# A minibinder at the surface of a PilZ domain

Our target was a PilZ domain-containing protein from Actinoplanes, possibly a single domain of it. The site lay mostly on strands and loops, mixing aromatic, aliphatic and charged side chains.

The target sequence: MADEARLQISEFTHLSYGSLTCTVRCLAGVVRVGDRVRLRSAASGSMAGGLTVSQIWRYGDVPFIDLGMTARVTVTSAPAIEVAAIKRAAEGTPAGQWHRLGFQLVADPGAL

The starting binder, 80 residues long: EDVFERAIRIARRVDPGLRVVVKKRYDIPEMPNGASALLRSGELSIDIAYNERYGIKVFYFNADERELAERVARAAEREL

The predicted pose of the binder on its target:
């Protein structure tokens, strides 16, 4: 069985109610532009769903990332993203240490 | 020895504990003659990316620790 896609987030570079841009490393699976993902954290569980991957930037636009790749990913949402919840989950943690907070983008096929 | 494999060897010389855990090749318009490797040493990781997207050979080094990426990039600049 193919592994479910999973992206470890090391940094949020843009947070707004309609979009989120983050630096990620792919830990499992493949993520393509157009895929649906959800944001989760180790502390808070699922934080946002129904996010659509709108851009993957790995030294230029690329159509996908897979295991081991680092990239900057932008996701968009029609429902508002709870930005305050993300900031609360990261409160007290220096930006360089956010990779330790366990934020991930994971496959969200249930949002079909 | 091709230049991507040489970059991996350089990284392992900078940090001898690094082991290749992923190595992949791509040949698509966005990553022509491209390659990607993830190397790990305990908790440390470095991502080596290569492609010829702009008609020249381009390398990118991203690591969990910025110093590691900088050391590898400097070594690659001298040797590649």
């Amino acid at each position: 069985m193919a592994d479910e896609a999973r992206l470890q987030i090391s940094e949020f570079t843009h947070l707004s109610y309609g979009s989120l841009t983050c630096t990620v490393r792919c830990l499992a699976g493949v993520v393509r532009v157009g895929d649906r993902v959800r944001l989760r954290s180790a502390a808070s569980g699922s934080m946002a769903g129904g996010l659509t991957v709108s851009q993957i930037w790995r030294y230029g636009d690329v159509p996908f990332i897979d295991l081991g790749m680092t990239a900057r990913v932008t996701v968009t949402s029609a429902p508002a993203i709870e930005v305050a919840a993300i900031k609360r989950a990261a409160e007290g943690t220096p930006a360089g240490q956010w990779h330790r907070l366990g934020f991930q983008l994971v496959a969200d096929p249930g949002a079909l | 020895e091709d230049v991507f494999e040489r970059a991996i060897r350089i990284a392992r010389r900078v940090d001898p504990g690094l082991r290749v855990v992923v190595k992949k090749r791509y040949d698509i318009p966005e990553m022509p003659n491209g390659a990607s490797a993830l190397l790990r040493s305990g908790e440390l990781s470095i991502d080596i990316a290569y492609n010829e997207r702009y008609g020249i050979k381009v390398f990118y080094f991203n690591a969990d620790e910025r110093e590691l990426a900088e050391r590898v990039a400097r070594a690659a600049e001298r040797e590649l």

All the structures and binding effects here were computed, not measured, and may be mistaken.

## The binder's loop and neighboring strands

Set against the starting design, our first running best, the p.Glu30Met and p.Ala49Val double mutant was a weaker predicted binder. The binder's loop residue Glu30 had rested against target Val62 and Pro63, and its strand residue Ala49 against target Tyr59. The mutant could not be placed reliably, and neither mutation could be blamed alone.

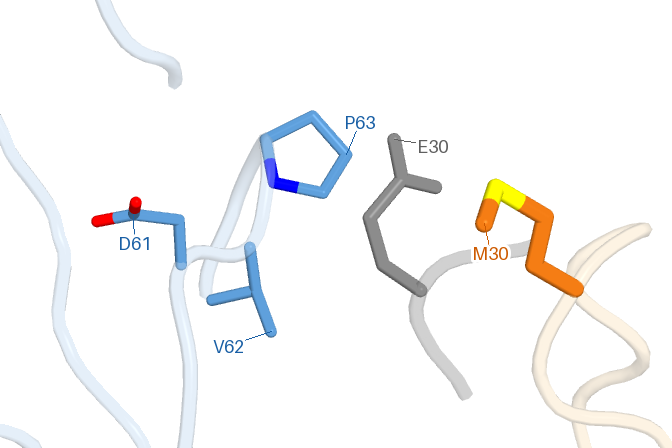
The p.Glu30Met mutation overlaid on the earlier pose, with the old side chain gray, the new one orange, and target Asp61, Val62 and Pro63 blue. Each close-up shows one of several predicted models, with close polar atoms joined by dashes; the text goes by what most predictions agree on, which may be fewer bonds.

With p.Glu30Arg, predicted binding deteriorated. This reversed the charge beside target Val62 and Pro63, but no dependable model of the complex emerged to explain the loss.

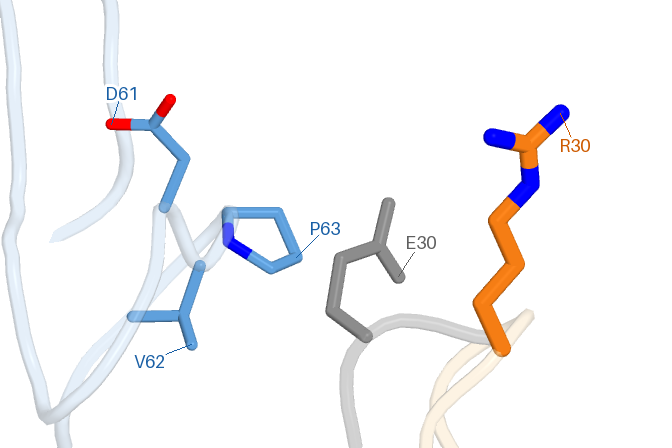
The p.Glu30Arg mutation overlaid on the earlier pose, near target Asp61, Val62 and Pro63.

For p.Ala49Val with p.Ala75Glu, computed affinity fell. The binder's helical Ala75 had made no lasting contact, and the mutant's placement was uncertain. Valine had now appeared in two losing mutants, hinting that its branching fitted poorly beside target Tyr59, though it was never tested alone.

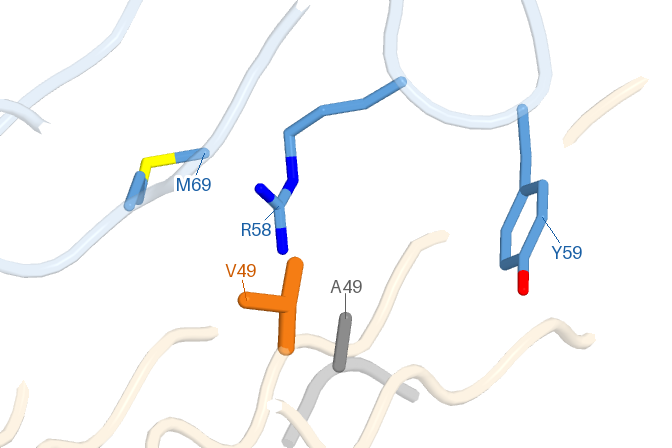
The p.Ala49Val mutation beside target Arg58, Tyr59 and Met69.

The p.Val22Tyr mutant was predicted to bind worse. Val22, on the binder's first strand, had nestled against target Leu67. A large ring may have overfilled that spot, although no trustworthy arrangement was available to confirm it.

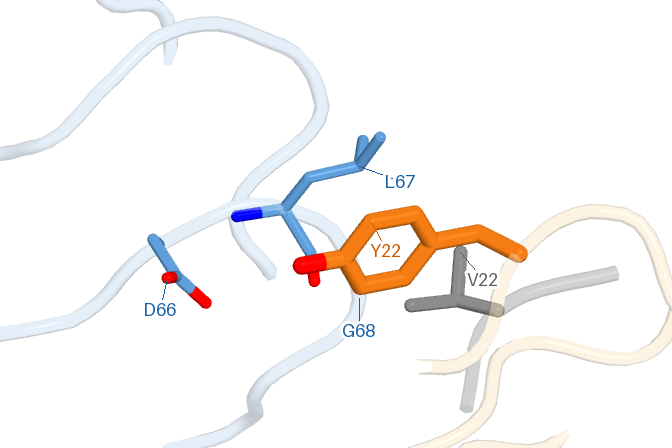
The p.Val22Tyr mutation beside target Asp66, Leu67 and Gly68.

The p.Ile28Tyr mutation left the modelled hold far tighter, and this mutant became the running best. In the binder's loop, isoleucine had touched target Pro63; tyrosine instead met target Phe64, and the binder shifted. Its Met31, Asn51 and Tyr54 gathered against target Tyr59. In exchange, binder Glu30 left target Val62, binder Met31 left target Met69, and binder Ser36 lost its hydrogen bond to target Arg58. Better packing around the target's aromatic rings plausibly outweighed those losses.

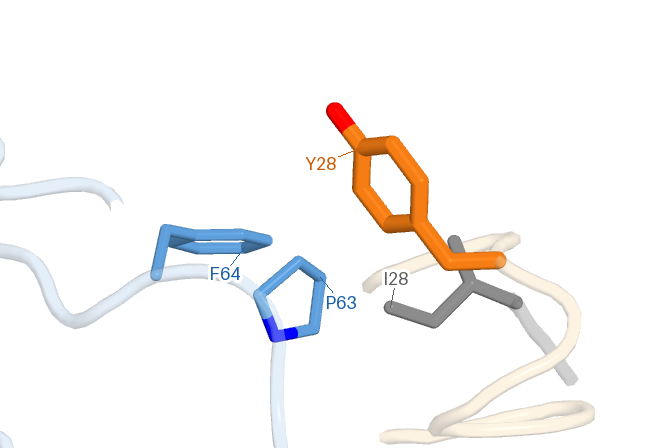
The p.Ile28Tyr mutation beside target Pro63 and Phe64.

## Around the target's His99, Arg25 and Pro63

When the binder carried p.Asn62Ser, its expected affinity fell sharply. Its loop residue Asn62 had leaned on target His99. Serine was perhaps too short to do so, but the mutant's position was unresolved.

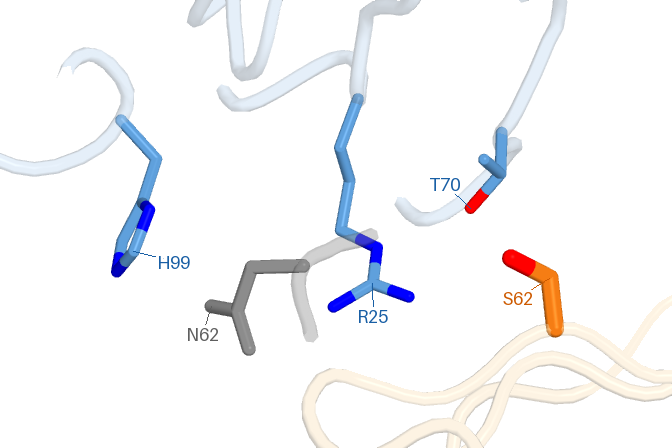
The p.Asn62Ser mutation overlaid on the earlier pose, near target Arg25, Thr70 and His99.

The p.Leu38Thr mutant, set against the running best, was a far weaker predicted binder. Leu38, on the binder's second strand, had covered target Arg25 and Gly68. No convincing complex remained, possibly because threonine lacked leucine's nonpolar reach.

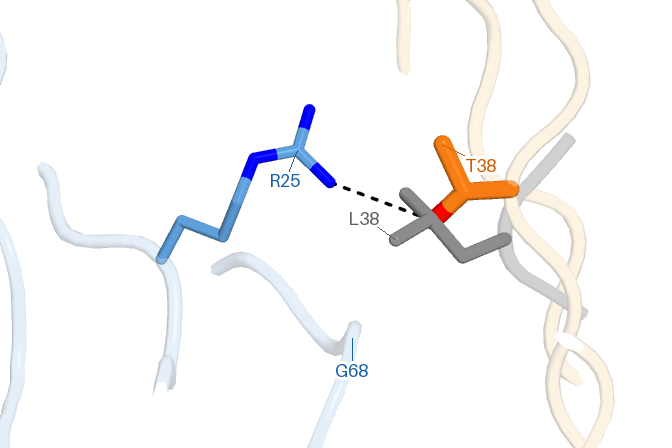
The p.Leu38Thr mutation beside target Arg25 and Gly68.

With p.Glu30Pro, predicted binding persisted about unchanged, so the running best stood. Proline gave up the binder loop's contact from this position to target Pro63, suggesting that contact was worth little.

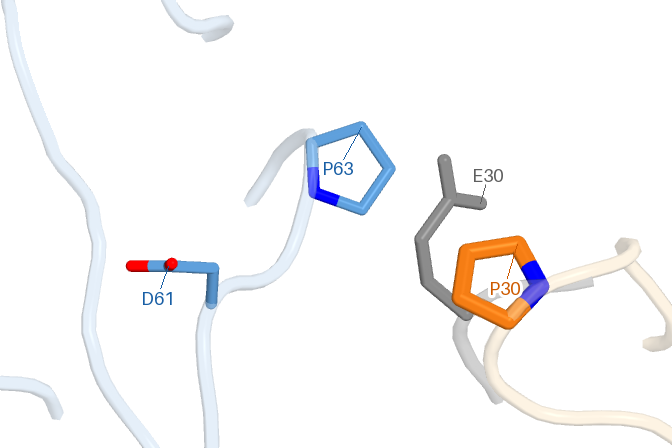
The p.Glu30Pro mutation near target Asp61 and Pro63.

For p.Glu65Gln, computed affinity stayed roughly level, and the mutation was not kept. Glu65, on the binder's second helix, had formed a salt bridge with target Arg25, which neutral glutamine only grazed. Binder Ser45 gained a hydrogen bond to that arginine, perhaps compensating, while binder Asp47 lost one to target Thr70.

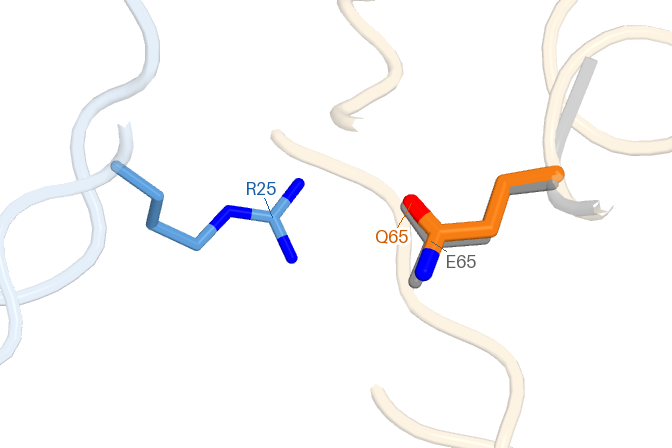
The p.Glu65Gln mutation beside target Arg25.

The p.Glu30Ala mutant was predicted to bind about equally and was also set aside. Like proline, alanine made no persistent contact where glutamate had touched target Pro63.

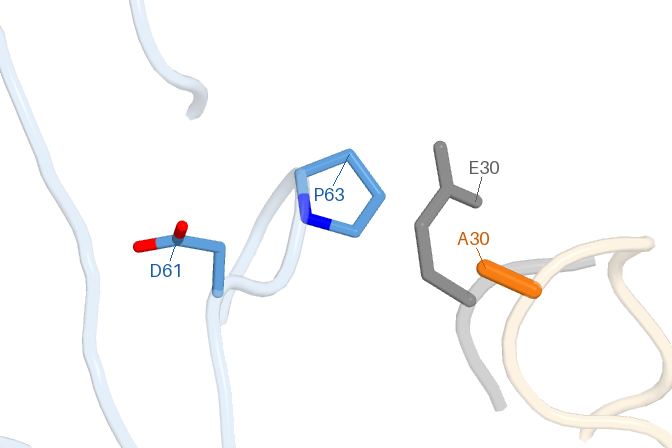
The p.Glu30Ala mutation near target Asp61 and Pro63.

## The target's Tyr59, helix and adjoining strands

The p.Asn51Trp mutation left the modelled hold far looser. Asn51, on the binder's third strand, had both packed against and hydrogen-bonded to target Tyr59. The mutant had no reliable placement; bulky tryptophan probably could not reproduce that compact polar fit.

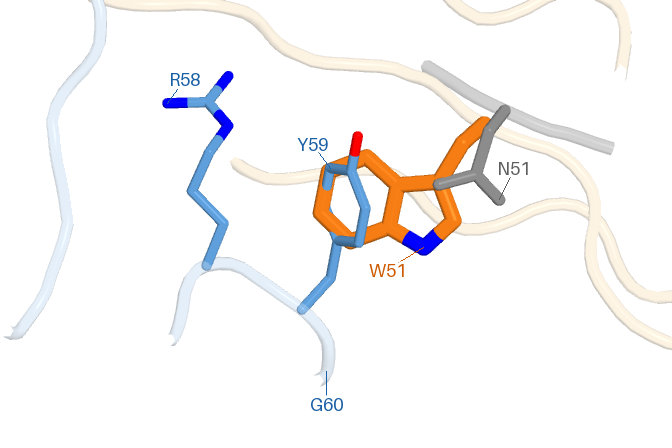
The p.Asn51Trp mutation overlaid on the earlier pose, near target Arg58, Tyr59 and Gly60.

When the binder carried p.Asp64Glu, its expected affinity held about steady, and aspartate stayed. Either acid on the binder's second helix formed a salt bridge with target Arg100, so the extra length seemed tolerated. Elsewhere, binder Tyr26 lost touch with target Phe64.

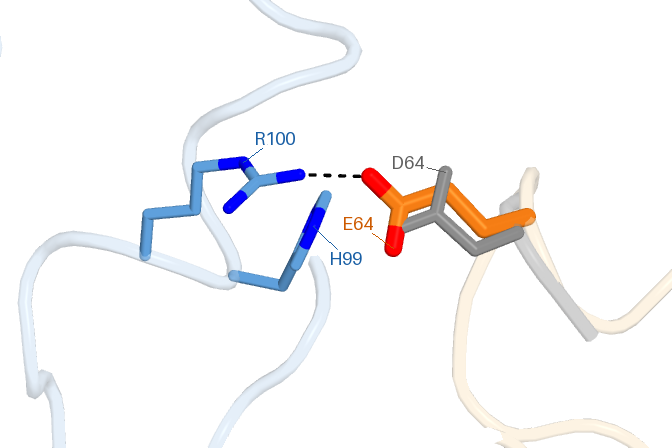
The p.Asp64Glu mutation beside target His99 and Arg100.

The p.Asn62Gly mutant was a weaker predicted binder than the running best. Glycine abandoned target His99 and merely brushed target Ser10. Binder Leu38 and Glu65 lost their contacts with target Arg25, and binder Asp47 a hydrogen bond to target Thr70. New hydrogen bonds from binder Lys24 and Ser45 apparently fell short of compensating. The contacts did not explain why glycine cost less than serine.

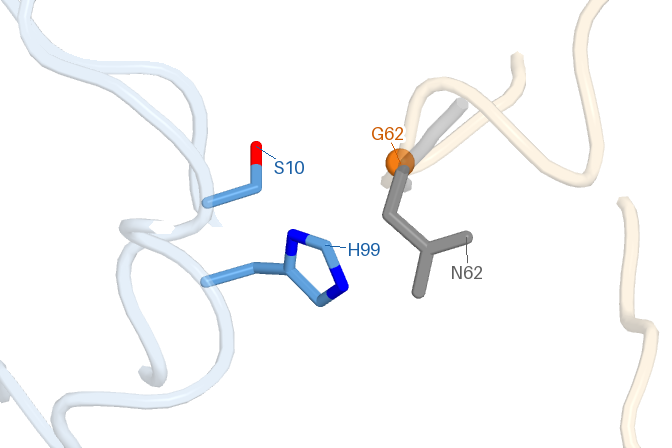
The p.Asn62Gly mutation near target Ser10 and His99.

With p.Tyr54Phe and p.Phe61Tyr together, predicted binding deteriorated. On the binder's fourth strand, Phe54 still met target Tyr59. In the following loop, binder Tyr61 kept phenylalanine's contacts with target Gln8, Ile9, Ser10, Val24 and Arg25, adding a hydrogen bond to the backbone of Ile9. The contacts left the loss unexplained; removing one hydroxyl or burying the other could have been responsible.

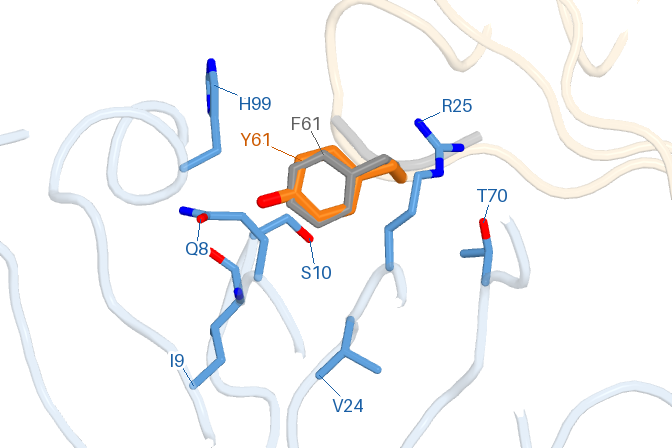
The p.Phe61Tyr mutation among target Gln8, Ile9, Ser10, Val24 and Arg25.

## The binder's loop and third strand

For p.Glu30Lys, computed affinity rose, giving a new running best. Lysine dropped the contact with target Pro63 and found no steady partner. However, binder Tyr28 gained packing against target Tyr59 and a hydrogen bond to the backbone of target Phe64. Binder Lys24 bonded to the backbone of target Leu67, while binder Tyr26 left target Phe64.

The benefit therefore seemed indirect. Positive charge might have suited nearby target Asp61, since proline and alanine had brought no gain. Yet arginine had hurt before the binder shifted, so any such effect presumably depended on the pose or the particular side chain.

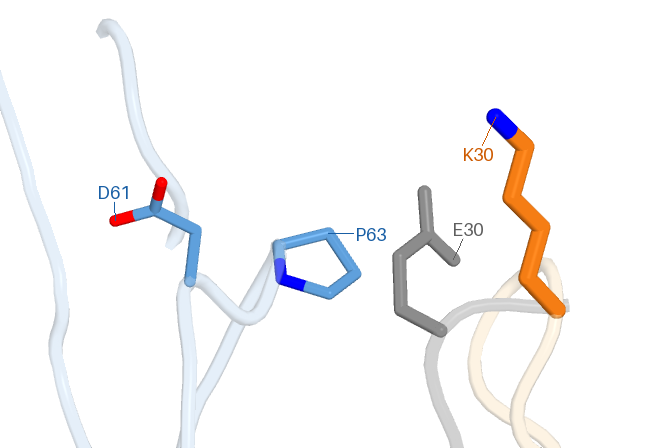
The p.Glu30Lys mutation near target Asp61 and Pro63.

The p.Ser45Ala and p.Asp47Glu double mutant was predicted to bind better, and both mutations were kept. On the binder's third strand, Ser45 had scarcely reached target Arg25, whereas Ala45 hydrogen-bonded to it through its own backbone. Binder Glu47 preserved aspartate's salt bridge to target Arg58 and hydrogen bonds to target Thr70, but its longer chain packed against target Met69 instead of Thr70. Binder Ser36 also reached that methionine, while binder Ala49 left target Tyr59. Neither mutation could be credited alone.

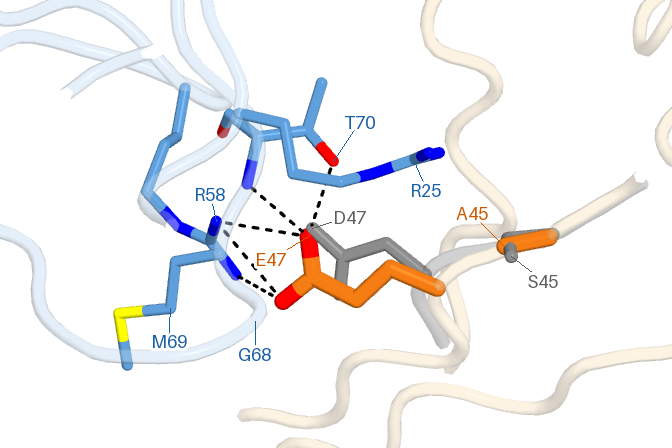
The p.Asp47Glu and p.Ser45Ala mutations beside target Arg25, Arg58, Gly68, Met69 and Thr70.

## The whole interface

That mutant was the overall best. It carried p.Ile28Tyr, p.Glu30Lys, p.Ser45Ala and p.Asp47Glu, had a confidently modelled interface, and was predicted to bind far better than the start.

Its sequence: EDVFERAIRIARRVDPGLRVVVKKRYDYPKMPNGASALLRSGELAIEIAYNERYGIKVFYFNADERELAERVARAAEREL

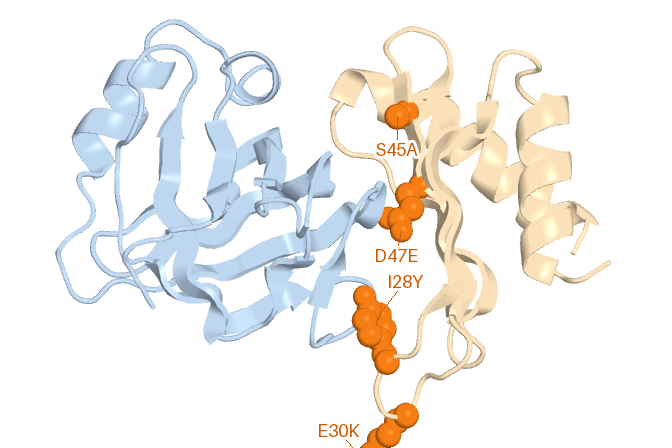
The final complex, with the target pale blue, the binder pale orange, and side chains differing from the start as orange spheres.

So what did this target want? Above all, the predictions favored tyrosine at binder position 28, against target Tyr59 and Phe64. They also favored leucine at 38 over target Arg25 and Gly68, compact asparagines at 51 and 62 against target Tyr59 and His99, and valine at 22 beside target Leu67. The binder's Tyr54 and Phe61 were better left as a pair than swapped.

Among the charges, the predictions favored glutamate at binder position 47 facing target Arg58, together with alanine at 45, and lysine at 30 in the shifted pose. Either acid served at 64, and the charge at 65 appeared dispensable. The changes to avoid, by these predictions, were large rings at binder positions 22 and 51, smaller side chains at 38 and 62, arginine at 30 in the starting pose, and possibly valine at 49.